# Nanobody Mutations Against an HK97 gp10 Family Phage Protein

The target is an HK97 gp10 family phage protein from Propionibacteriaceae; the sequence shown may be one domain of it. The binder is a nanobody, a single antibody domain that reaches its target through three loops, CDR1 to CDR3. Both the structures and the binding outcomes here are computed, the latter by a model that scores predicted interfaces; nothing has been measured.

Target sequence: MPVAEELSERQKAALIRQQLSDANARGEAARAKVLIDEFLAAAKERGLQPRPLKARTLDGHTVKTDKTGWYLRTNHSVALDTEGNYYSLVVPGGWKERLRGVRLQPTLAPLVIGRGGRDGETGDLREFLAWTLDGTIPQD

Starting nanobody: QVQLVESGGGLVQAGGSLRLSCAASGFTFRMSKMYWYRQAPGKEREWVAAINRNGGTPEYADSVKGRFTISRDNAKNTVYLQMNSLKPEDTAVYYCYVLYLPDYWGQGTQVTVSA

Residues are numbered sequentially along each chain. In its modelled pose, the starting nanobody sits mainly on target helices. From CDR1, Thr28 hydrogen-bonds to target Glu127 through both its backbone and its side chain, Met31 lies against Glu121 and Trp131 and makes a backbone hydrogen bond to Trp131, and Ser32 hydrogen-bonds to Trp131. In CDR2, Arg53 forms a salt bridge with Glu121 and touches Thr136. In CDR3, Leu99 contacts Ala130, Leu133 and Asp134; Tyr100 covers Arg126 and Glu127; and Leu101 nestles among Glu38, Phe39 and Leu129, with a backbone hydrogen bond to Arg126.

Each mutation below is made on the baseline, the best design so far. A mutant that improves on it becomes the next baseline; otherwise the baseline stays.

## S32I

Binder Ser32, in CDR1, hydrogen-bonds to target Trp131. What happens when this small polar residue becomes a larger, greasy isoleucine?

Prediction: the mutant is strongly disfavored by the calculation, and the baseline stays. The model finds no reliable pose, so no new contacts can be read. A likely reason is that isoleucine's side chain cannot hydrogen-bond as serine's does.

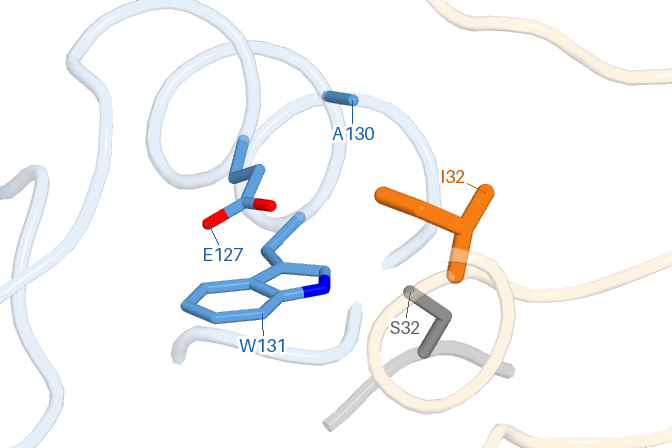
S32I in close-up, with the old side chain gray, the new one orange, and target residues Glu127, Ala130 and Trp131 blue. Each close-up shows one of several predicted models, with close polar atoms joined by dashes; the discussion ignores those that don't recur across predictions.

## Y35R

Binder Tyr35, also in CDR1, makes only slight contact with target Asp134. Does a positively charged arginine do better near that acid?

Prediction: Y35R is far less likely to bind, by the model, and is not kept. Its placement on the target is unreliable. Opposite charges alone evidently do not rescue the mutant; the loss of an aromatic ring may matter, but the contacts do not settle it.

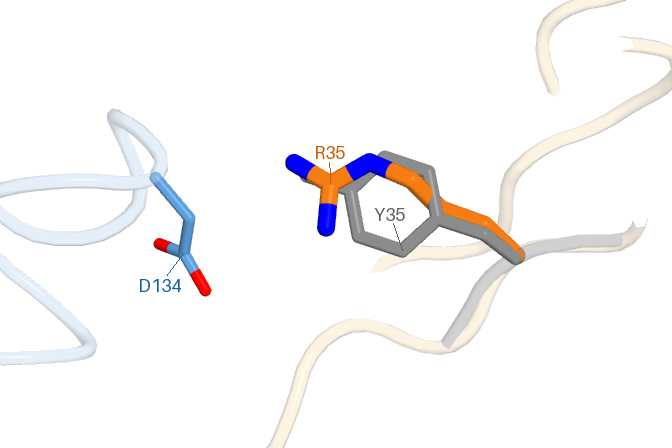
Y35R laid onto the earlier design's pose, with target residue Asp134 drawn.

## Y100V

Binder Tyr100, in CDR3, lies over target Arg126 and Glu127. Can the smaller, purely aliphatic valine take its place?

Prediction: the mutant falls far behind, and the baseline is unchanged. No dependable pose emerges. Valine probably offers too little surface to cover the two long, charged residues that the tyrosine ring reaches.

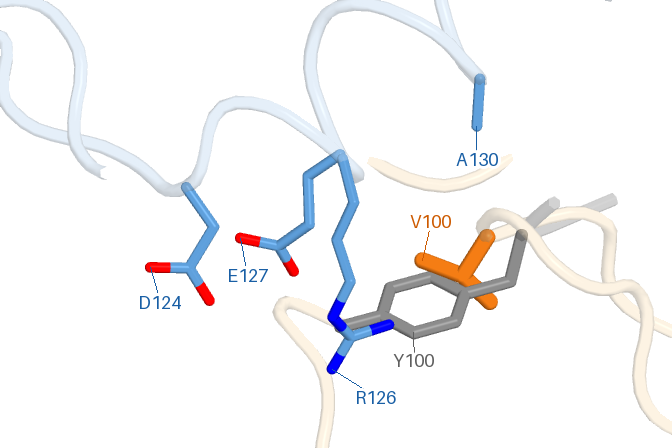
Y100V in close-up, with target residues Asp124, Arg126, Glu127 and Ala130.

## T28F

Binder Thr28, in CDR1, holds target Glu127 with one hydrogen bond from its backbone and another from its side chain. What does a large aromatic phenylalanine do here?

Prediction: T28F is predicted to be severely deleterious, so the baseline stands. The modelled pose cannot be trusted. Phenylalanine's side chain cannot hydrogen-bond to the glutamate, which plausibly accounts for part of the loss.

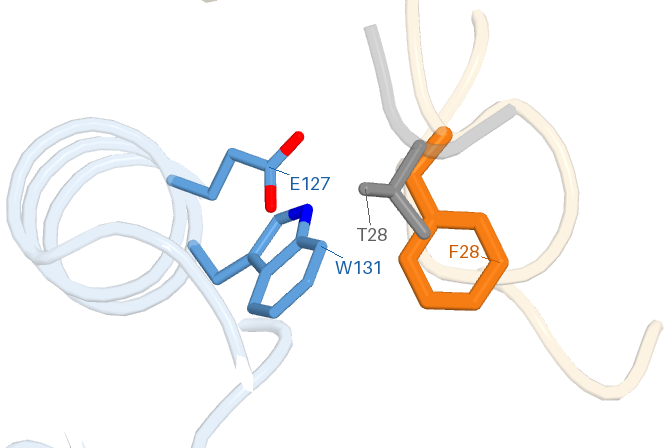
T28F in close-up, with target residues Glu127 and Trp131.

## Y104V

Binder Tyr104, near the end of CDR3, has no lasting contact with the target. Does trading its ring for a compact valine change anything?

Prediction: the mutant outperforms the baseline in silico and replaces it. Val104 does not touch the target either. Elsewhere, Thr28 gains contact with target Trp131 while Leu99 gives up Ala130. The benefit may be indirect, but these contacts do not explain it.

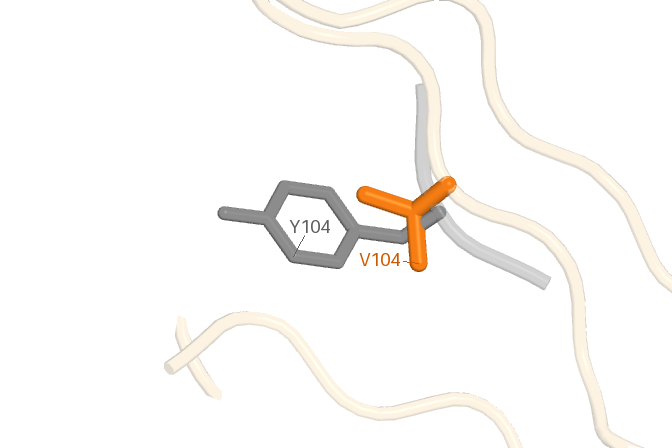
Y104V in close-up, where no target residue is close enough to be drawn.

## F27V

Binder Phe27, at the start of CDR1, only grazes target Glu127. Is its aromatic ring needed, or will valine do?

Prediction: F27V comes out far behind, and the Y104V design remains the baseline. Val27 still grazes Glu127, so direct contact does not explain the drop. One possibility is that the bulky ring helps support the CDR1 loop from within the nanobody.

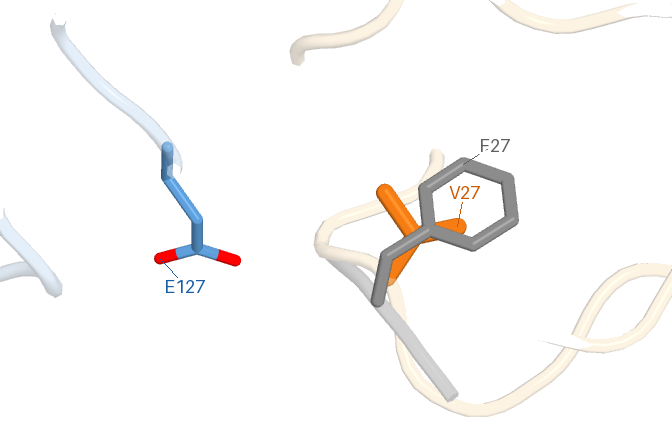
F27V in close-up, with target residue Glu127.

## R53K

Binder Arg53, in CDR2, rests against target Thr136; in the baseline's current pose, its starting salt bridge to Glu121 is no longer seen. What follows if one positively charged residue replaces another?

Prediction: R53K is favored by the calculation and is carried forward. Lys53 keeps the contact with Thr136, though Met31 loses its backbone hydrogen bond to Trp131. The mutation preserves charge, which fits with its being tolerated, but the contacts do not show why it should be better.

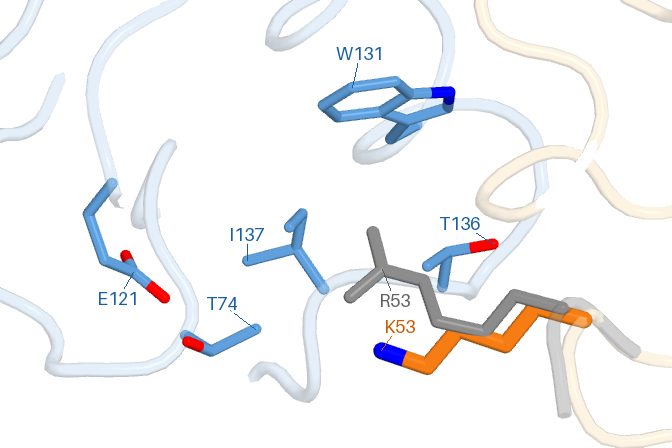
R53K in close-up, with target residues Thr74, Glu121, Trp131, Thr136 and Ile137.

## L101W

Binder Leu101, in CDR3, now touches target Glu38, Phe39, Leu129 and Leu133, and its backbone hydrogen-bonds to Arg126. Does a larger hydrophobic residue fill this site better?

Prediction: the tryptophan mutant underperforms badly in silico and is dropped. It yields no trustworthy pose. Since tryptophan is also largely hydrophobic, its extra size is the likelier problem.

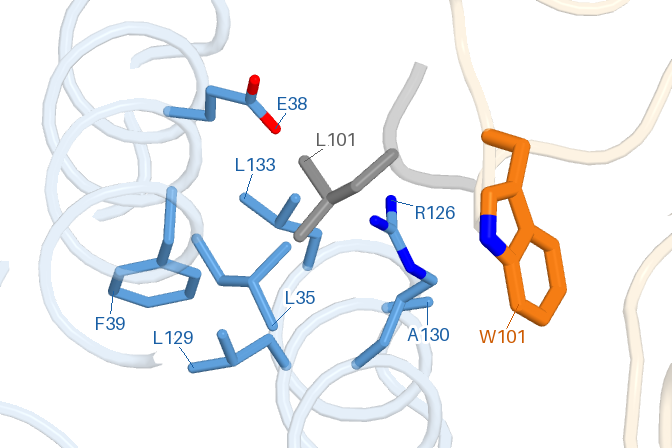
L101W in close-up, with target residues Leu35, Glu38, Phe39, Arg126, Leu129, Ala130 and Leu133.

## L101H

The same binder leucine, with the same neighbors, now becomes histidine. Can a smaller ring with polar character sit beside target Glu38 and the surrounding hydrophobic residues?

Prediction: L101H is judged much less likely to bind, by the model, and the baseline holds. Again the pose is not dependable. Histidine's polarity probably suits Phe39, Leu129 and Leu133 poorly.

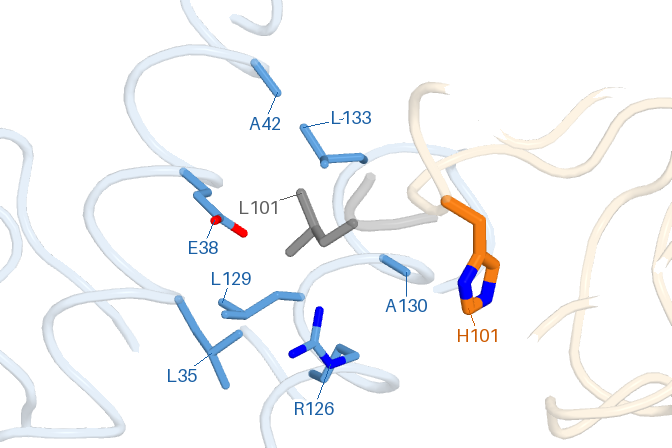
L101H laid onto the earlier design's pose, with target residues Leu35, Glu38, Ala42, Arg126, Leu129, Ala130 and Leu133.

## L99V

Binder Leu99, in CDR3, contacts target Arg46, Leu133 and Asp134. What is the effect of trimming it to valine, which is slightly smaller but still hydrophobic?

Prediction: the mutant comes out ahead and becomes the baseline. Val99 keeps all three contacts. The more compact side chain may simply fit better, though the unchanged contact list cannot confirm that.

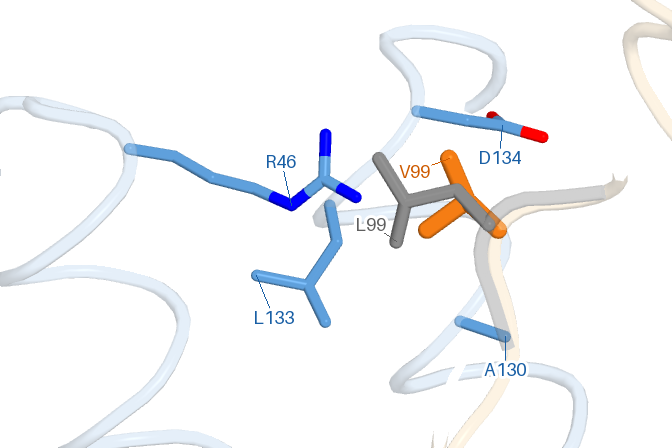
L99V in close-up, with target residues Arg46, Ala130, Leu133 and Asp134.

## P58T

Binder Pro58, in CDR2, has no lasting target contact. Does replacing this rigid residue with polar threonine matter?

Prediction: P58T is predicted to be neutral, and the baseline is kept. Thr58 makes no lasting contact either, consistent with a position outside the working interface.

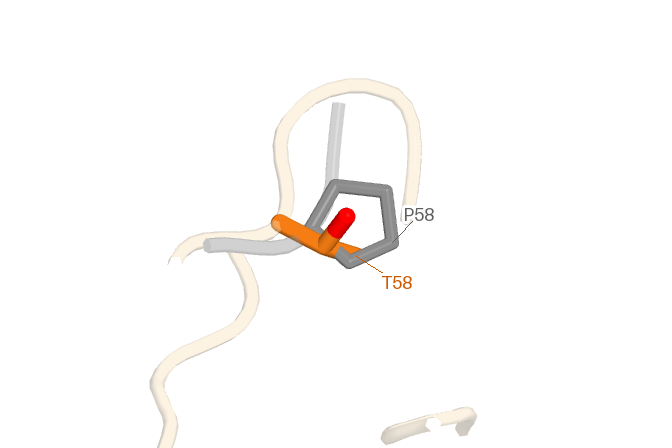
P58T in close-up, where no target residue is close enough to be drawn.

## T57S

Next door, binder Thr57 is likewise without a steady target partner. What if it loses a methyl group and becomes serine?

Prediction: the calculation sees essentially no difference, so the baseline stays. Ser57 remains clear of the target, and the two side chains are chemically similar.

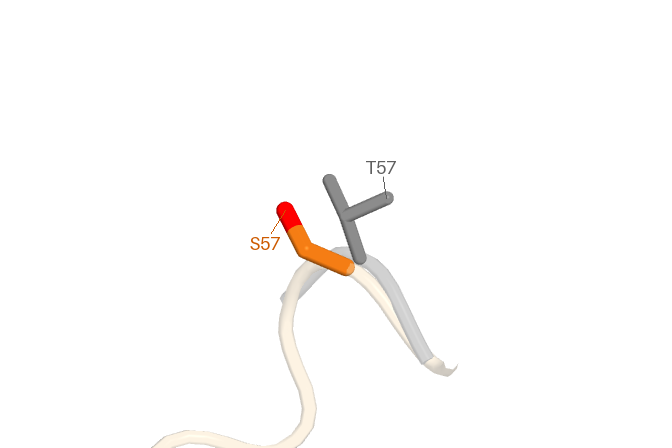
T57S in close-up, where no target residue is close enough to be drawn.

## L101R

Back in CDR3, binder Leu101 still sits among target Glu38, Phe39, Leu129 and Leu133, with its backbone bonded to Arg126. Could arginine exploit the nearby glutamate?

Prediction: L101R is heavily disfavored, and the baseline is retained. The model cannot place the mutant reliably. A long, charged side chain is likely a poor match for the hydrophobic residues here, whatever Glu38 might offer.

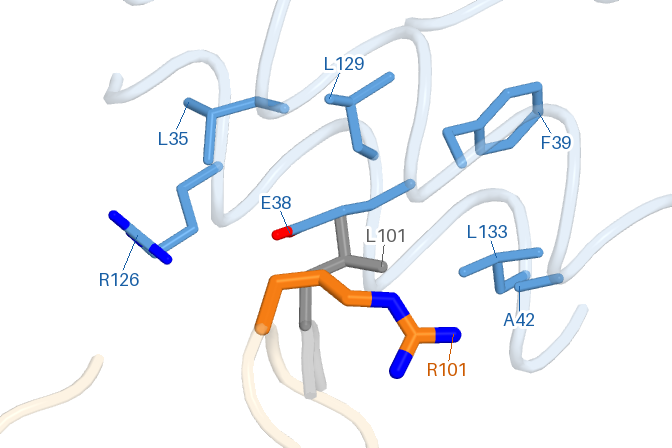
L101R in close-up, with target residues Leu35, Glu38, Phe39, Ala42, Arg126, Leu129 and Leu133.

## N54D

Binder Asn54, in CDR2, makes no steady contact with the target. Does giving it a negative charge alter the outcome?

Prediction: the mutant runs level with the baseline, which is kept. Asp54 also lacks a steady target contact, so the new charge seems to have no close partner to help or to repel.

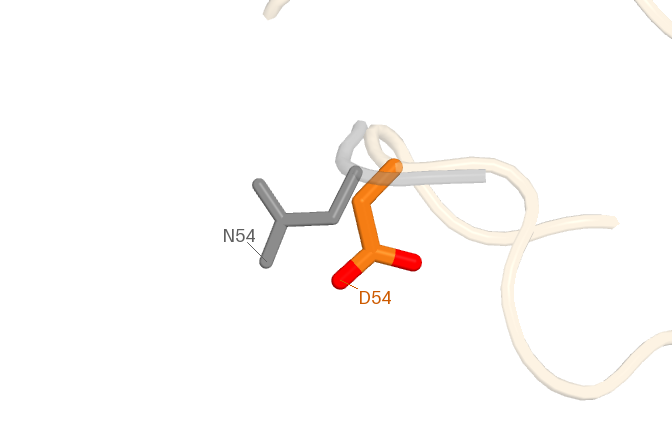
N54D in close-up, where no target residue is close enough to be drawn.

## K33H

Binder Lys33, in CDR1, lies against target Asp134 and hydrogen-bonds to it through its backbone. Can histidine serve as well?

Prediction: K33H is expected to be strongly deleterious, and the baseline remains. His33 still touches Asp134 and gains a hydrogen bond to Thr136, while Tyr100 gains contact with Ala130. However, the backbone bond to Asp134 disappears, and Leu101 loses Leu133. Histidine is also less reliably positive than lysine, which may weaken its match to the aspartate.

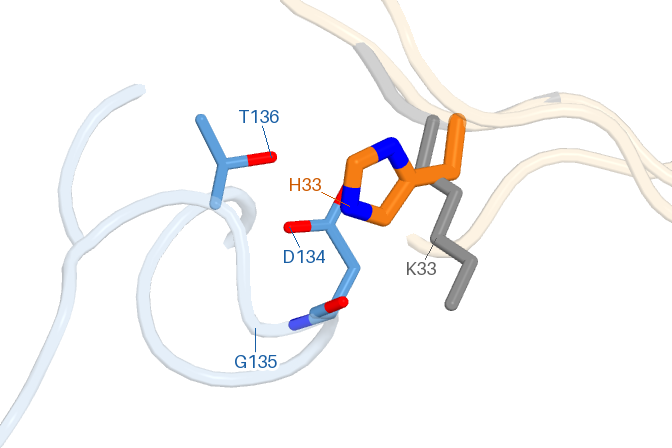
K33H in close-up, with target residues Asp134, Gly135 and Thr136.

## V99A

Binder Val99, in CDR3, contacts target Arg46, Leu133 and Asp134. Does trimming the side chain further, to alanine, help?

Prediction: V99A lags far behind in silico and is not adopted. Ala99 has only faint contact with Arg46, Ala130 and Asp134. Nearby, Tyr97 loses its hydrogen bond to Arg46, and Leu101 loses Leu133. Alanine is probably too small to hold this part of the interface together.

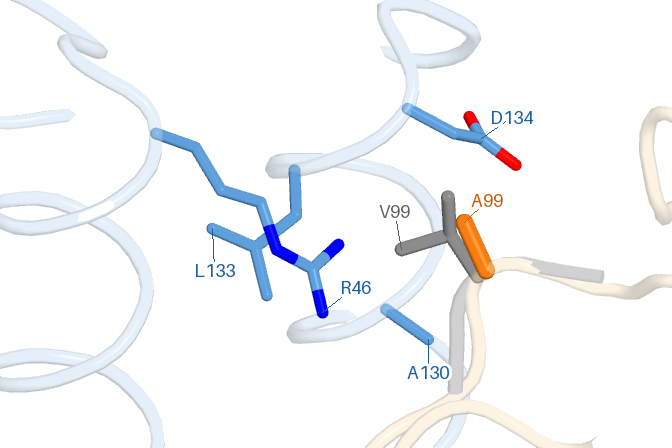
V99A in close-up, with target residues Arg46, Ala130, Leu133 and Asp134.

## F27N

Binder Phe27 still only grazes target Glu127. What happens if it becomes asparagine, which is polar and smaller?

Prediction: F27N is far less favorable than the baseline, which stands. Asn27 still grazes Glu127, and Tyr100 gains Ala130, but Thr28 loses both its backbone hydrogen bond to Glu127 and its contact with Trp131. As with valine, the missing aromatic bulk may leave CDR1 less well supported.

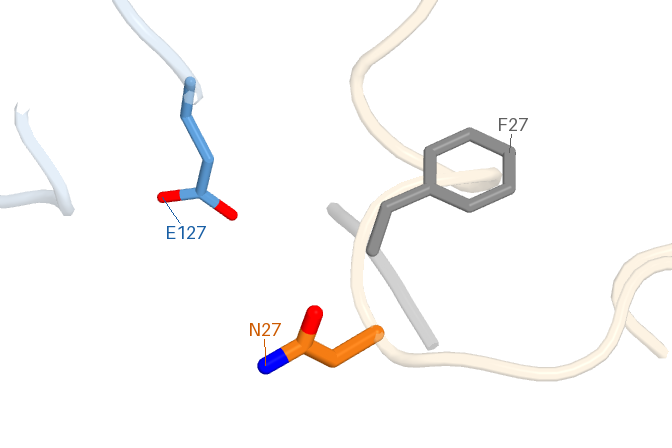
F27N in close-up, with target residue Glu127.

## The Final Design

The best design carries Y104V, R53K and L99V, and is predicted to bind far better than the starting nanobody. Its modelled interface is confident. It includes a salt bridge between binder Asp103 and target Arg46, as well as a hydrogen bond from Tyr97 to that same arginine.

Final nanobody: QVQLVESGGGLVQAGGSLRLSCAASGFTFRMSKMYWYRQAPGKEREWVAAINKNGGTPEYADSVKGRFTISRDNAKNTVYLQMNSLKPEDTAVYYCYVVYLPDVWGQGTQVTVSA

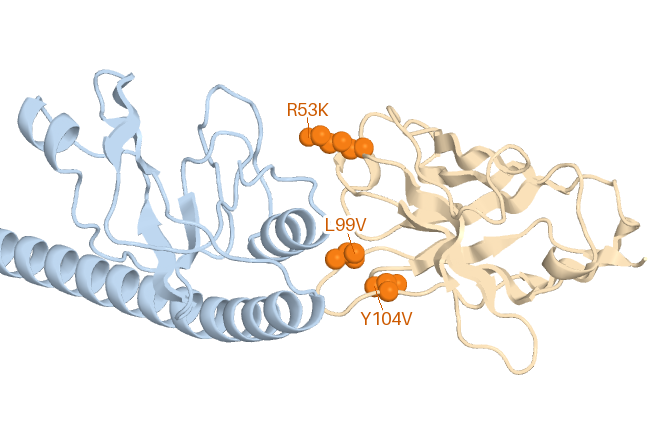
The whole final complex, with the target pale blue, the binder pale orange, and the side chains that differ from the start shown as orange spheres.

## What This Target Wants From a Binder

The predictions favor a nanobody that uses CDR1 and CDR3 to cover the target's helical surface. At position 101, they favor leucine: it meets Phe39, Leu129 and Leu133, whereas tryptophan, histidine and arginine all fare far worse. Medium size and a hydrophobic character both appear to matter.

Position 99 also calls for a hydrophobic side chain, but of carefully judged size. Valine is preferred to leucine, and alanine loses much of the contact. At position 100, tyrosine covers Arg126 and Glu127 in a way that valine does not match.

In CDR1, the predictions favor small, hydrogen-bonding residues at 28 and 32, facing Glu127 and Trp131, and lysine at 33, beside Asp134. Phenylalanine at 27 and tyrosine at 35 are worth keeping despite their slight target contact, since both replacements tried at 27 and the one tried at 35 are strongly disfavored. Touching the target little does not make a residue dispensable.

In CDR2, lysine is preferred to arginine at 53, for reasons the contacts leave open. Positions 54, 57 and 58 tolerate the single changes tried and offer little leverage. Valine at 104 helps without touching the target, so its advantage too remains unexplained.

The main things to avoid are bulk or polarity at 101, over-trimming at 99, and greasy replacements for the hydrogen-bonding residues at 28 and 32. Most of these positions were tested with only one or two replacements, so the lessons are guides to what the model prefers, not established rules of binding.